This site on an SCO family protein from Geodermatophilaceae poses a mixed chemical problem. It is built largely of loops, where aliphatic side chains lie among charged groups, small polar residues and open backbone. A binder has to cover the greasy patches without stranding the polar groups beside them. The binder here is an antibody Fv.

Target sequence: MRRLLLSAALAALVLTGCSSPDESATADGPPASVSADSGALRGLQLAVPLPRPEFTLTDDSGTAYDFLTETEGRPTFLFFGYTTCPDICPTTMADLAVAIRELPAELAGDVRVVFVTTDPATDTGPVLTEFLDHFDTDLPNGFVGLTGTLAEVEAAQRAAKVTVAQDMGRSHSASLQLYGPDDLARVIYVGGSSPDDIVHDLPLIM

Starting Fv: VH: EVQLVESGGGVVQPGRSLRLSCAASGFTFKHFFMHWVRQAPGRGLEWVAVIDPDGSETHYVDSVKGRFTISRDNSKNTLYLQMNSLRAEDTAVYFCASNLNAFSLAIGYWGQGTLVTVSS VL: DIQMTQSPSSLSASVGDRVTITCRASQSIDDNLNWYQQKPGKAPNLLIFAADLLPSGVPSRFSGSGSGTEFTLTISSLQPEDFAAYYCLQFKKSPLTFGQGTRLEIK

Folding the sequences together gives this model.
């Protein structure tokens, strides 16, 4: 916490992080294949990326929403959760809003956020609208809430490889997946992630 | 980087009590389900208990119900296991672990463990 | 409770061998199964998430398959560092239950 500790830690991080003095010379030589091995992502990286899932649900205005067609080619957060979730779901939505606001303006407009309810009996379109409106004010793209029949939501979870467990008498899951412009999720976020982790990773995926 | 560090293990006589602690860092502790898992010497892994993110719900393996209490202090990023009425069969390395998903029971991250020996 | 039956309990193999380890659940757990590797004196490490998802940093010679009640961990070409204990874990519902473990030893 003192200047000496911060200076030493910053100097060590700077020397370690950016002190490869020949990286400018190797940047002229080697192709971009080096960037994939940095281990720079802070979410759970997948060795075999997940393809963008195919499913159709109903958005919070009552319109059919084909997830693949509506989001393909764009950086997309796909989140499965429910509006009565006590902490992780509202915290995750707030963290996504922070991360998008931290982007350069030209990039922020590319990002999509899709919230799929795991509790469709409670989370109707108006309920989703009310919940999501807390977070997406002044963003270039509003957050999209998706609902449907329980069977349709369960099919979307399977398509997205989201595990559904019965724990403490609840049949829910919550996960956050980040799909890149190449239509692949290379990272997922388990539990709540800090805004710093998402802010760090999002530009690396775009 | 996720780090889980257990402490409080030791040698105790049967019938006595012991409290384990697990200090967590590198993640937002209050969002995670937390677990205790144990391994008797030369034996396999046994799940012991889980606690939800806000500490309101707990589950236990039958062999420890009524004797062990899992708890957490989210302001200190610390998980606890209170072990009462210890028996010889409770002798094990005790691992602190966290889930991978909110509301999922999938164990993702592990501490190094702390040894509890119950012997007379 | 959901019982997990893991087989074999021990296995001797040579470097370069293909190895398979199986877990059977007493009832359907969908894909709610993880695999863990544990080296002597160390904590377990996650090897396979959700039956078949391989985390980055786990060697590609490891793969998982199965759903419902039958699950398989495969090591396509065994390496010296793969001699360890392996466990499956169901997380469909509490109490969470591990398989009995498979000790993989050098032949």
């Amino acid at each position: 916490m003192r200047r000496l500790l911060l200076s030493a830690a910053l100097a060590a991080l700077v020397l370690t992080g950016c002190s490869s003095p020949d990286e400018s010379a190797t940047a002229d030589g080697p192709p971009a294949s080096v960037s994939a091995d940095s281990g720079a992502l802070r979410g759970l990286q997948l060795a075999v990326p997940l393809p963008r899932p195919e499913f159709t649900l109903t958005d919070d205005s009552g319109t059919a929403y084909d997830f693949l067609t509506e989001t393909e080619g764009r950086p997309t957060f796909l989140f499965f959760g429910y509006t009565t979730c006590p902490d992780i779901c509202p915290t995750t939505m707030a963290d996504l809003a922070v991360a998008i606001r931290e982007l350069p303006a030209e990039l922020a407009g590319d990002v999509r956020v899709v919230f799929v309810t795991t509790d469709p009996a409670t989370d109707t379109g108006p309920v989703l609208t009310e919940f999501l409106d807390h977070f997406d004010t002044d963003l270039p793209n509003g957050f999209v809430g998706l609902t449907g029949t329980l069977a349709e939501v369960e099919a979307a979870q399977r398509a997205a490889k989201v595990t559904v467990a019965q724990d403490m008498g609840r049949s829910h899951s919550a996960s956050l997946q980040l799909y890149g412009p190449d239509d692949l999720a290379r990272v997922i976020y388990v539990g709540g992630s800090s805004p710093d982790d998402i802010v760090h990773d999002l530009p690396l995926i775009m | 980087e996720v780090q889980l560090v257990e402490s409080g293990g030791g040698v105790v006589q049967p019938g006595r009590s012991l409290r384990l602690s697990c200090a967590a860092s590198g993640f937002t502790f209050k969002h995670f389900f937390m677990h205790w898992v144990r391994q008797a010497p030369g034996r396999g892994l046994e799940w012991v208990a889980v606690i939800d993110p806000d500490g309101s719900e707990t589950h236990y393996v039958d062999s420890v119900k009524g004797r062990f209490t899992i708890s957490r202090d989210n302001s200190k990023n610390t998980l606890y296991l209170q072990m009462n009425s210890l028996r010889a069969e409770d002798t094990a390395v005790y691992f602190c672990a966290s889930n991978l998903n909110a509301f999922s029971l999938a164990i993702g991250y592990w501490g190094q463990g702390t040894l509890v020996t119950v012997s007379s | 409770d959901i019982q997990m039956t893991q087989s074999p309990s021990s296995l001797s193999a040579s470097v370069g061998d293909r190895v398979t380890i199986t877990c059977r659940a007493s009832q359907s757990i969908d894909d709610n199964l993880n695999w863990y590797q544990q080296k002597p004196g160390k904590a377990p490490n996650l090897l396979i998430f959700a039956a078949d998802l391989l985390p980055s940093g786990v060697p590609s010679r490891f793969s998982g398959s199965g759903s419902g009640t039958e699950f398989t961990l495969t090591i396509s070409s065994l390496q010296p560092e793969d001699f360890a204990a392996y466990y499956c874990l169901q997380f469909k519902k509490s109490p969470l239950t591990f398989g009995q473990g498979t000790r993989l030893e050098i032949k």

All structures and binding effects below are model predictions, and none is an experimental finding. Binder residues carry HC (heavy chain) or LC (light chain) and are numbered sequentially along each chain, while residues without a prefix belong to the target. Each round edits the baseline, the best design up to that point.

## Round 1: HC Glu57

Relative to the baseline, HC Glu57→Tyr seems to disfavor complex formation in the model. The CDR-H2 glutamate lies against Met168. An aromatic ring can suit methionine, but the variant yields no reliable pose, so contacts cannot explain the result. The glutamate stays.

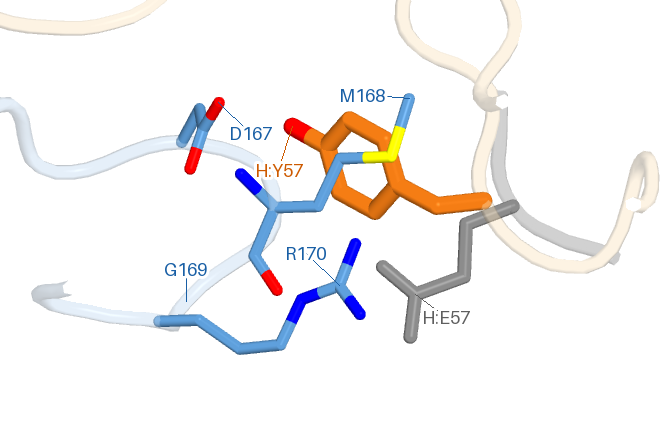
HC Glu57→Tyr near Met168 and Gly169, with the variant laid onto the earlier pose (old side chain gray, new one orange, target residues blue). Here and below, any dashes link polar atoms that lie close in one sampled model; some don't hold up in repeat predictions, and the text doesn't count them.

## Round 2: LC Ser56

The LC Ser56→Leu variant is expected to bind on par with the baseline. In CDR-L2, serine rests against Gln45 and shares a backbone hydrogen bond with it, whereas leucine meets Pro49 in a shifted pose. HC His31 loses its bond to Asp87 while HC Phe32 and HC Leu100 find new nonpolar partners. The gains and losses may cancel, and serine is retained.

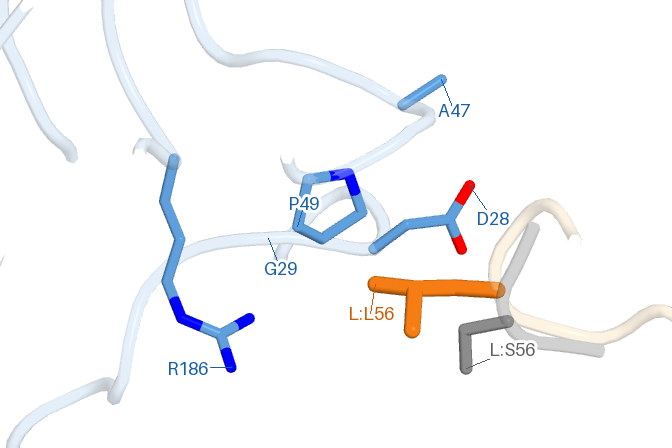
LC Ser56→Leu near Ala47 and Pro49, with the old binder laid onto the new pose.

## Round 3: LC Phe91

Introduced into the binder, LC Phe91→Ser gives a greatly improved predicted affinity. The CDR-L3 phenylalanine presses on Thr163, while serine only grazes Ala165. The benefit appears to arise around it: the pose shifts, LC Asn32 hydrogen-bonds to Thr163, LC Phe49 reaches Leu46, and LC Leu53 meets Lys161. The ring may have been keeping the light chain from settling against this loop. The variant becomes the baseline.

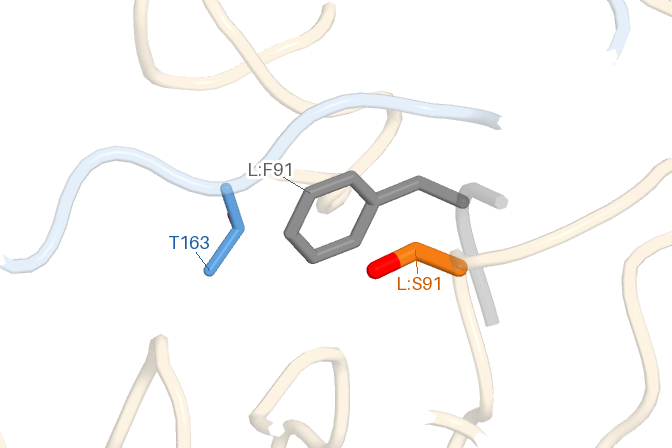
LC Phe91→Ser beside Thr163.

## Round 4: HC His31, HC Asn101 and LC Leu53

Carrying HC His31→Tyr/HC Asn101→Ile/LC Leu53→Val, the modelled complex appears far more stable than the baseline. In CDR-H1, tyrosine preserves histidine's hydrogen bond to Asp87 and its contact with Ile88, adds packing against Asp87, and trades Gly191 for Gly192. In CDR-H3, isoleucine covers Ser173 and Ser175 as well as Val190, a more natural partner for it than for asparagine. The shorter CDR-L2 valine keeps Lys161 but lets go of Leu50.

As the pose shifts, HC Ala102 forms backbone hydrogen bonds with Ala174 and Val190. Closer seating of CDR-H3 is a plausible cause, though no edit can be credited alone. All three are carried forward.

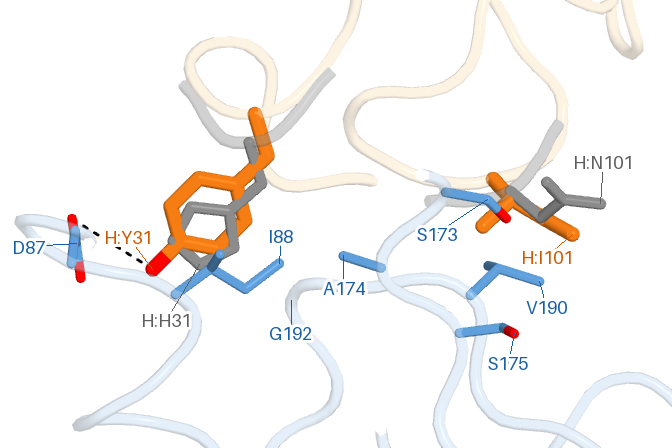
HC His31→Tyr/HC Asn101→Ile among Asp87, Ile88, Ser173, Ser175 and Val190.

## Round 5: LC Lys92

Here is what LC Lys92→Arg does to this binder: it leaves predicted affinity about unchanged. Both long, cationic residues lie along Gln166 from CDR-L3 and pair with its backbone. Arginine also bonds to the Val164 backbone in a shifted pose, without evident benefit. The shared main-chain pairing may be what matters, and lysine stays.

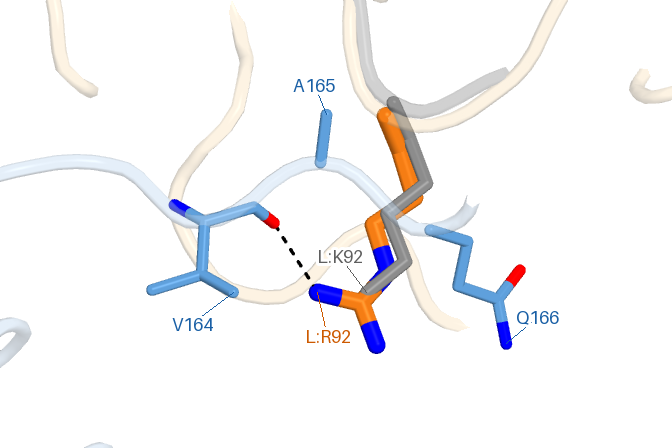
LC Lys92→Arg beside Val164, Ala165 and Gln166.

## Round 6: HC Ile101, HC Ala102 and LC Ala50

HC Ile101→Val/HC Ala102→Pro/LC Ala50→Val leaves the binder's predicted hold looser than the baseline's. In CDR-H3, valine keeps Val190 but no longer reaches Ser173 or Ser175. Proline, which has no amide hydrogen to donate, touches Ala174 and Val190 without alanine's backbone bonds, and neighboring HC Phe103 loses its bonds to Ser171 and His172. In CDR-L2, valine replaces a backbone bond to Lys161 with packing on Lys161 and Thr163.

Nonpolar contact seems a poor substitute for these hydrogen bonds, although the edits cannot be separated. None is kept.

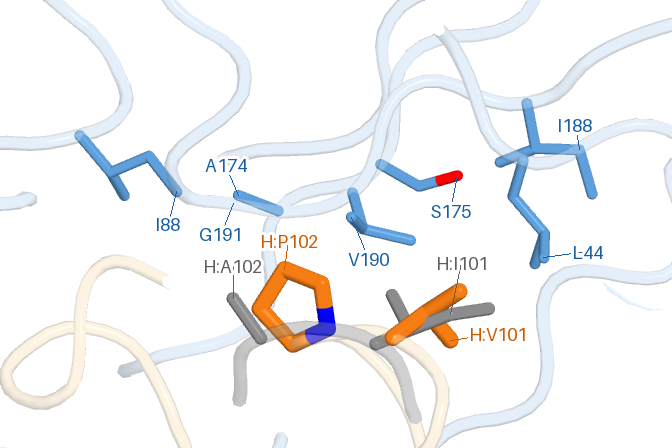
HC Ile101→Val/HC Ala102→Pro near Ala174, Ser175 and Val190.

## Round 7: HC His59

Relative to the baseline, HC His59→Met seems to leave modelled complex formation unaffected. Either CDR-H2 side chain rests on Met168, suggesting that a ring and a flexible thioether cover it comparably. Elsewhere, LC Asp30 meets Arg158 and HC Phe103 loses its bond to Ser171. Histidine is retained.

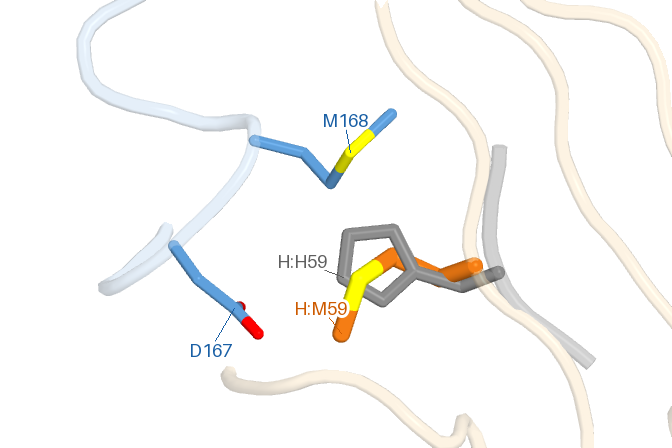
HC His59→Met beside Asp167 and Met168.

## Round 8: LC Leu54

The LC Leu54→Arg variant is expected to bind more weakly than the baseline. The pose shifts, yet this CDR-L2 position keeps both its backbone bond and its packing with Ala47, so the contacts do not explain the decline. A charged group may be unwelcome beside this aliphatic stretch. Leucine stays.

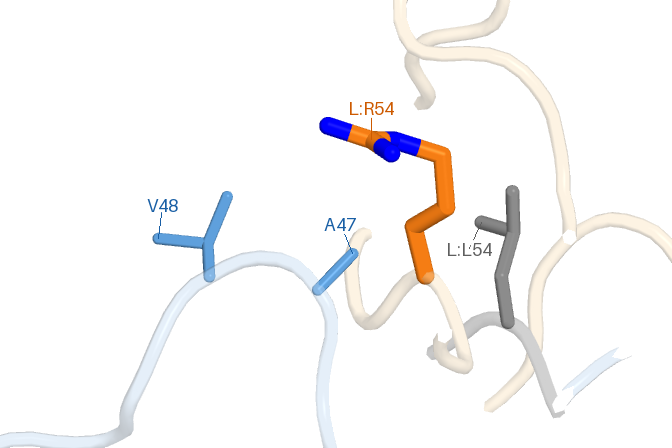
LC Leu54→Arg next to Ala47 and Val48.

## Round 9: LC Lys93

Introduced into the binder, LC Lys93→Leu gives a predicted affinity that is conserved. The CDR-L3 lysine touches Gln166, and leucine touches Asp167 as well, while HC Phe103 loses its bond to Ser171. The positive charge appears dispensable, but extra hydrocarbon against polar residues earns little. The baseline stands.

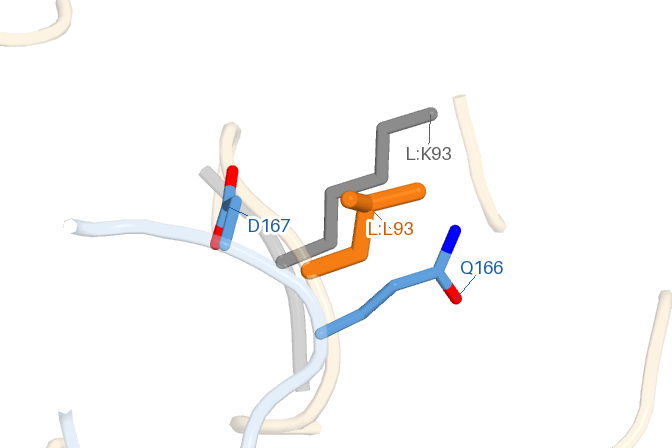
LC Lys93→Leu near Gln166 and Asp167.

## Round 10: LC Pro55

Carrying LC Pro55→Val, the modelled complex appears far less stable than the baseline. The CDR-L2 proline only brushes Leu44 through Ala47, and valine brushes Gln45 and Ala47. LC Lys93 also loses Gln166, but these changes seem too small for the effect. Proline restricts the backbone and may hold its neighbors, LC Leu54 and LC Ser56, in position to pair with the target. It is retained.

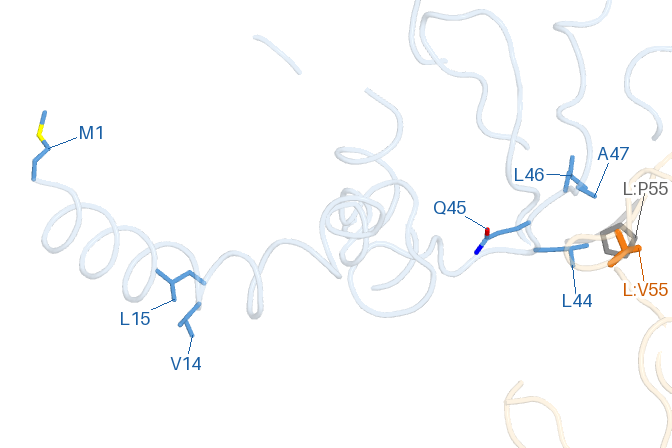
LC Pro55→Val alongside Leu44, Gln45, Leu46 and Ala47.

## Round 11: HC Ile51

Here is what HC Ile51→Tyr does: it keeps predicted affinity about where it was. Neither residue makes lasting target contact from this CDR-H2 position. HC Glu57 loses Met168 and HC Phe103 loses its bonds to Ser171 and His172, which suggests those contacts are not essential. Isoleucine stays.

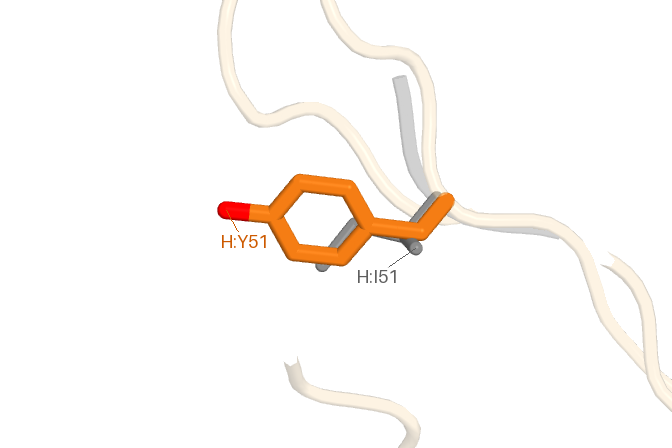
HC Ile51→Tyr, with no target residue close enough to draw.

## Round 12: HC Lys30

HC Lys30→Tyr leaves the binder's predicted hold as it was. The CDR-H1 lysine forms a salt bridge with Asp87, whereas tyrosine hydrogen-bonds to it and lies against it. The carboxylate seems about equally content with a charged or a neutral donor. Lysine is kept.

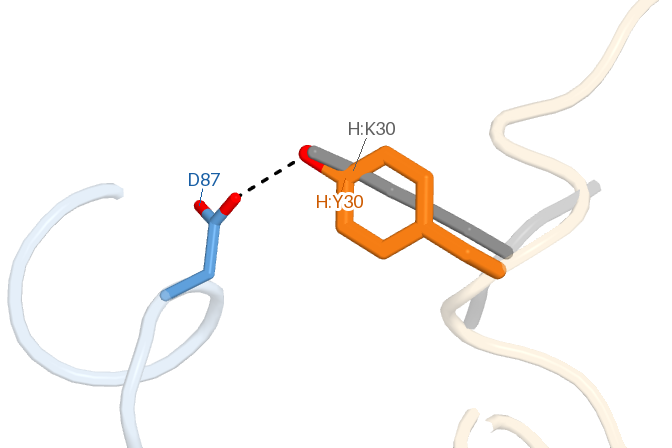
HC Lys30→Tyr beside Asp87.

## Round 13: HC Asn99

Relative to the baseline, HC Asn99→Asp seems to favor complex formation in the model. Neither side chain steadily touches the target from the base of CDR-H3. Elsewhere, however, HC Phe32 gains Val190, and the framework residue LC Phe49 gains Leu44 and Leu46. Aspartate has nearly the shape of asparagine, so its charge or hydrogen bonding may adjust how the loops sit, though the contacts reveal no mechanism. This variant is the new baseline.

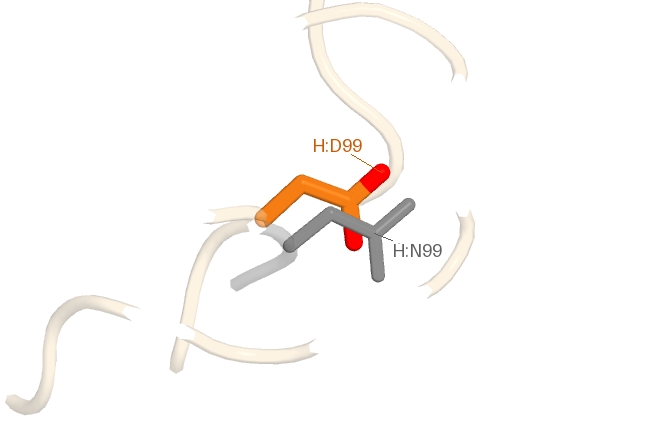
HC Asn99→Asp, with no target residue near enough to be shown.

## Round 14: HC Ser104

The HC Ser104→Lys variant is expected to bind much more weakly than the baseline. The small CDR-H3 serine fits against Ser173, while lysine reaches out to the Gly169 backbone and the pose shifts. HC residues 101 to 103 find new contacts, but HC Thr28 loses its bond to Gly192, HC Phe32 loses Val190, and HC Leu100 loses Leu44. A long, charged side chain probably cannot fit here without unseating the heavy chain. Serine stays.

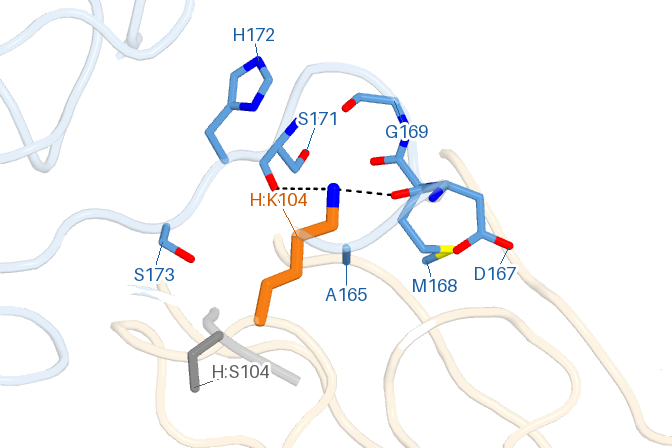
HC Ser104→Lys near Gly169, Ser171, His172 and Ser173.

## Round 15: LC Asp31

Introduced into the binder, LC Asp31→Glu gives an essentially conserved predicted affinity. The CDR-L1 aspartate forms a salt bridge with Lys161, whereas the longer glutamate merely skims Arg158 and Thr163. The bridge may be expendable because LC Asp52 also pairs with Lys161. The edit is not adopted.

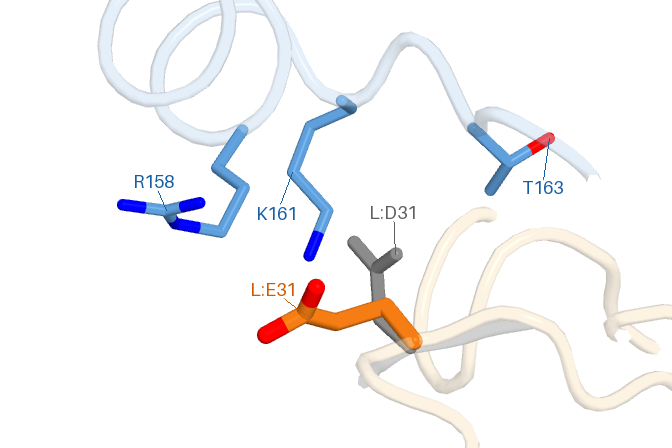
LC Asp31→Glu near Arg158, Lys161 and Thr163.

## Round 16: HC Phe103

Carrying HC Phe103→Tyr, the modelled complex appears as stable as the baseline. Both rings lean on Ile88 from CDR-H3, and the variant adds a backbone bond with His172. That bond does not involve the new hydroxyl, which seems tolerated but idle. Phenylalanine is retained.

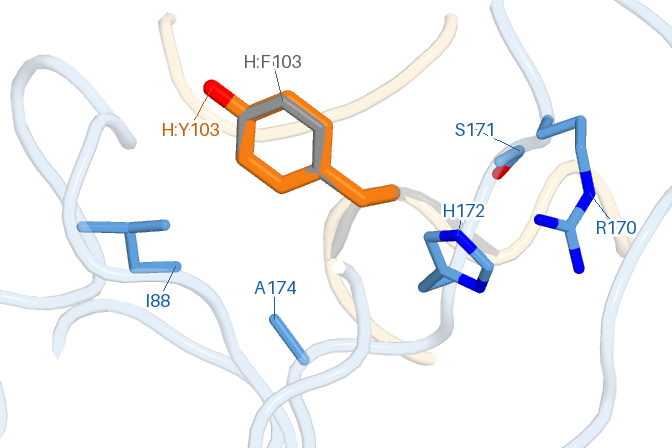
HC Phe103→Tyr near Ile88, His172 and Ala174.

## Round 17: HC Asp52, HC Phe103 and LC Asp31

Here is what HC Asp52→Asn/HC Phe103→Ser/LC Asp31→Glu does: it keeps predicted affinity about level. In CDR-H2, asparagine grazes Met168 just as aspartate does. Serine gives up the ring's contact with Ile88 and makes a backbone bond to Ser171. Glutamate again loses the Lys161 bridge, a change that is neutral alone. The ring at HC 103 may therefore be dispensable, though compensation among the edits remains possible. The baseline is unchanged.

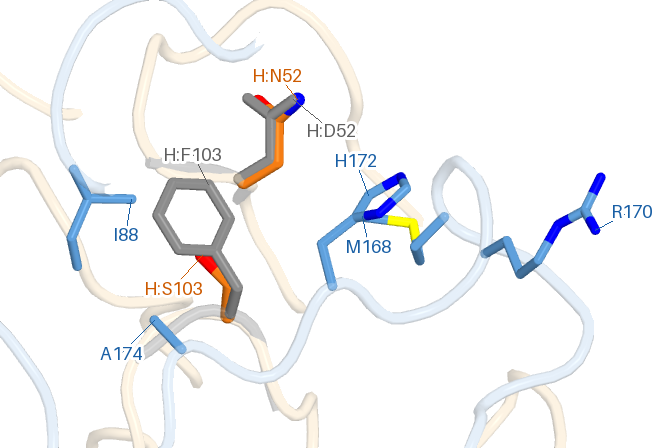
HC Asp52→Asn/HC Phe103→Ser near Ile88, Met168 and His172.

## The best design

The round 13 design is the best overall, with a confidently modelled interface and far stronger predicted binding than the start. It carries HC His31→Tyr/HC Asn99→Asp/HC Asn101→Ile/LC Leu53→Val/LC Phe91→Ser.

Final Fv: VH: EVQLVESGGGVVQPGRSLRLSCAASGFTFKYFFMHWVRQAPGRGLEWVAVIDPDGSETHYVDSVKGRFTISRDNSKNTLYLQMNSLRAEDTAVYFCASDLIAFSLAIGYWGQGTLVTVSS VL: DIQMTQSPSSLSASVGDRVTITCRASQSIDDNLNWYQQKPGKAPNLLIFAADVLPSGVPSRFSGSGSGTEFTLTISSLQPEDFAAYYCLQSKKSPLTFGQGTRLEIK

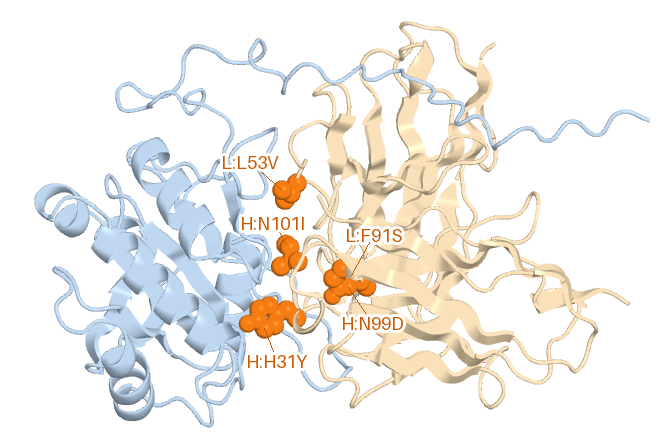
The whole final complex, with the target pale blue, the binder pale orange, and side chains that differ from the start as orange spheres.

## What this target wants

The predictions favor close backbone pairing supported by well-fitted nonpolar side chains. In CDR-H3, that means isoleucine at HC 101 over Ser173, Ser175 and Val190, alanine at HC 102 bonding to Ala174 and Val190, and a small residue at HC 104. Aspartate is preferred to asparagine at HC 99, apparently for indirect reasons. Asp87 takes hydrogen-bond donors at HC 30 and HC 31, with tyrosine at the latter also covering Ile88. Met168 is surrounded by HC Phe33, HC Leu105 and CDR-H2, where HC 59 can be histidine or methionine.

On the light chain, the models favor leucine and proline at LC 54 and LC 55 along the Gln45–Ala47 stretch, with LC Phe49 covering Leu44, Leu46 and Ile188. A small residue at LC 91 appears to let the chain settle against Lys161 through Gln166, and LC 92 pairs with the Gln166 backbone as either lysine or arginine.

The predictions disfavor long cationic side chains at HC 104 and LC 54, valine in place of LC Pro55, phenylalanine at LC 91 and, less certainly, tyrosine at HC 57. Proline at HC 102 is suspect, though it is tested only alongside other edits. Extra contacts at the polar margins bring little predicted benefit, and the largest gains come when the whole binder seats differently.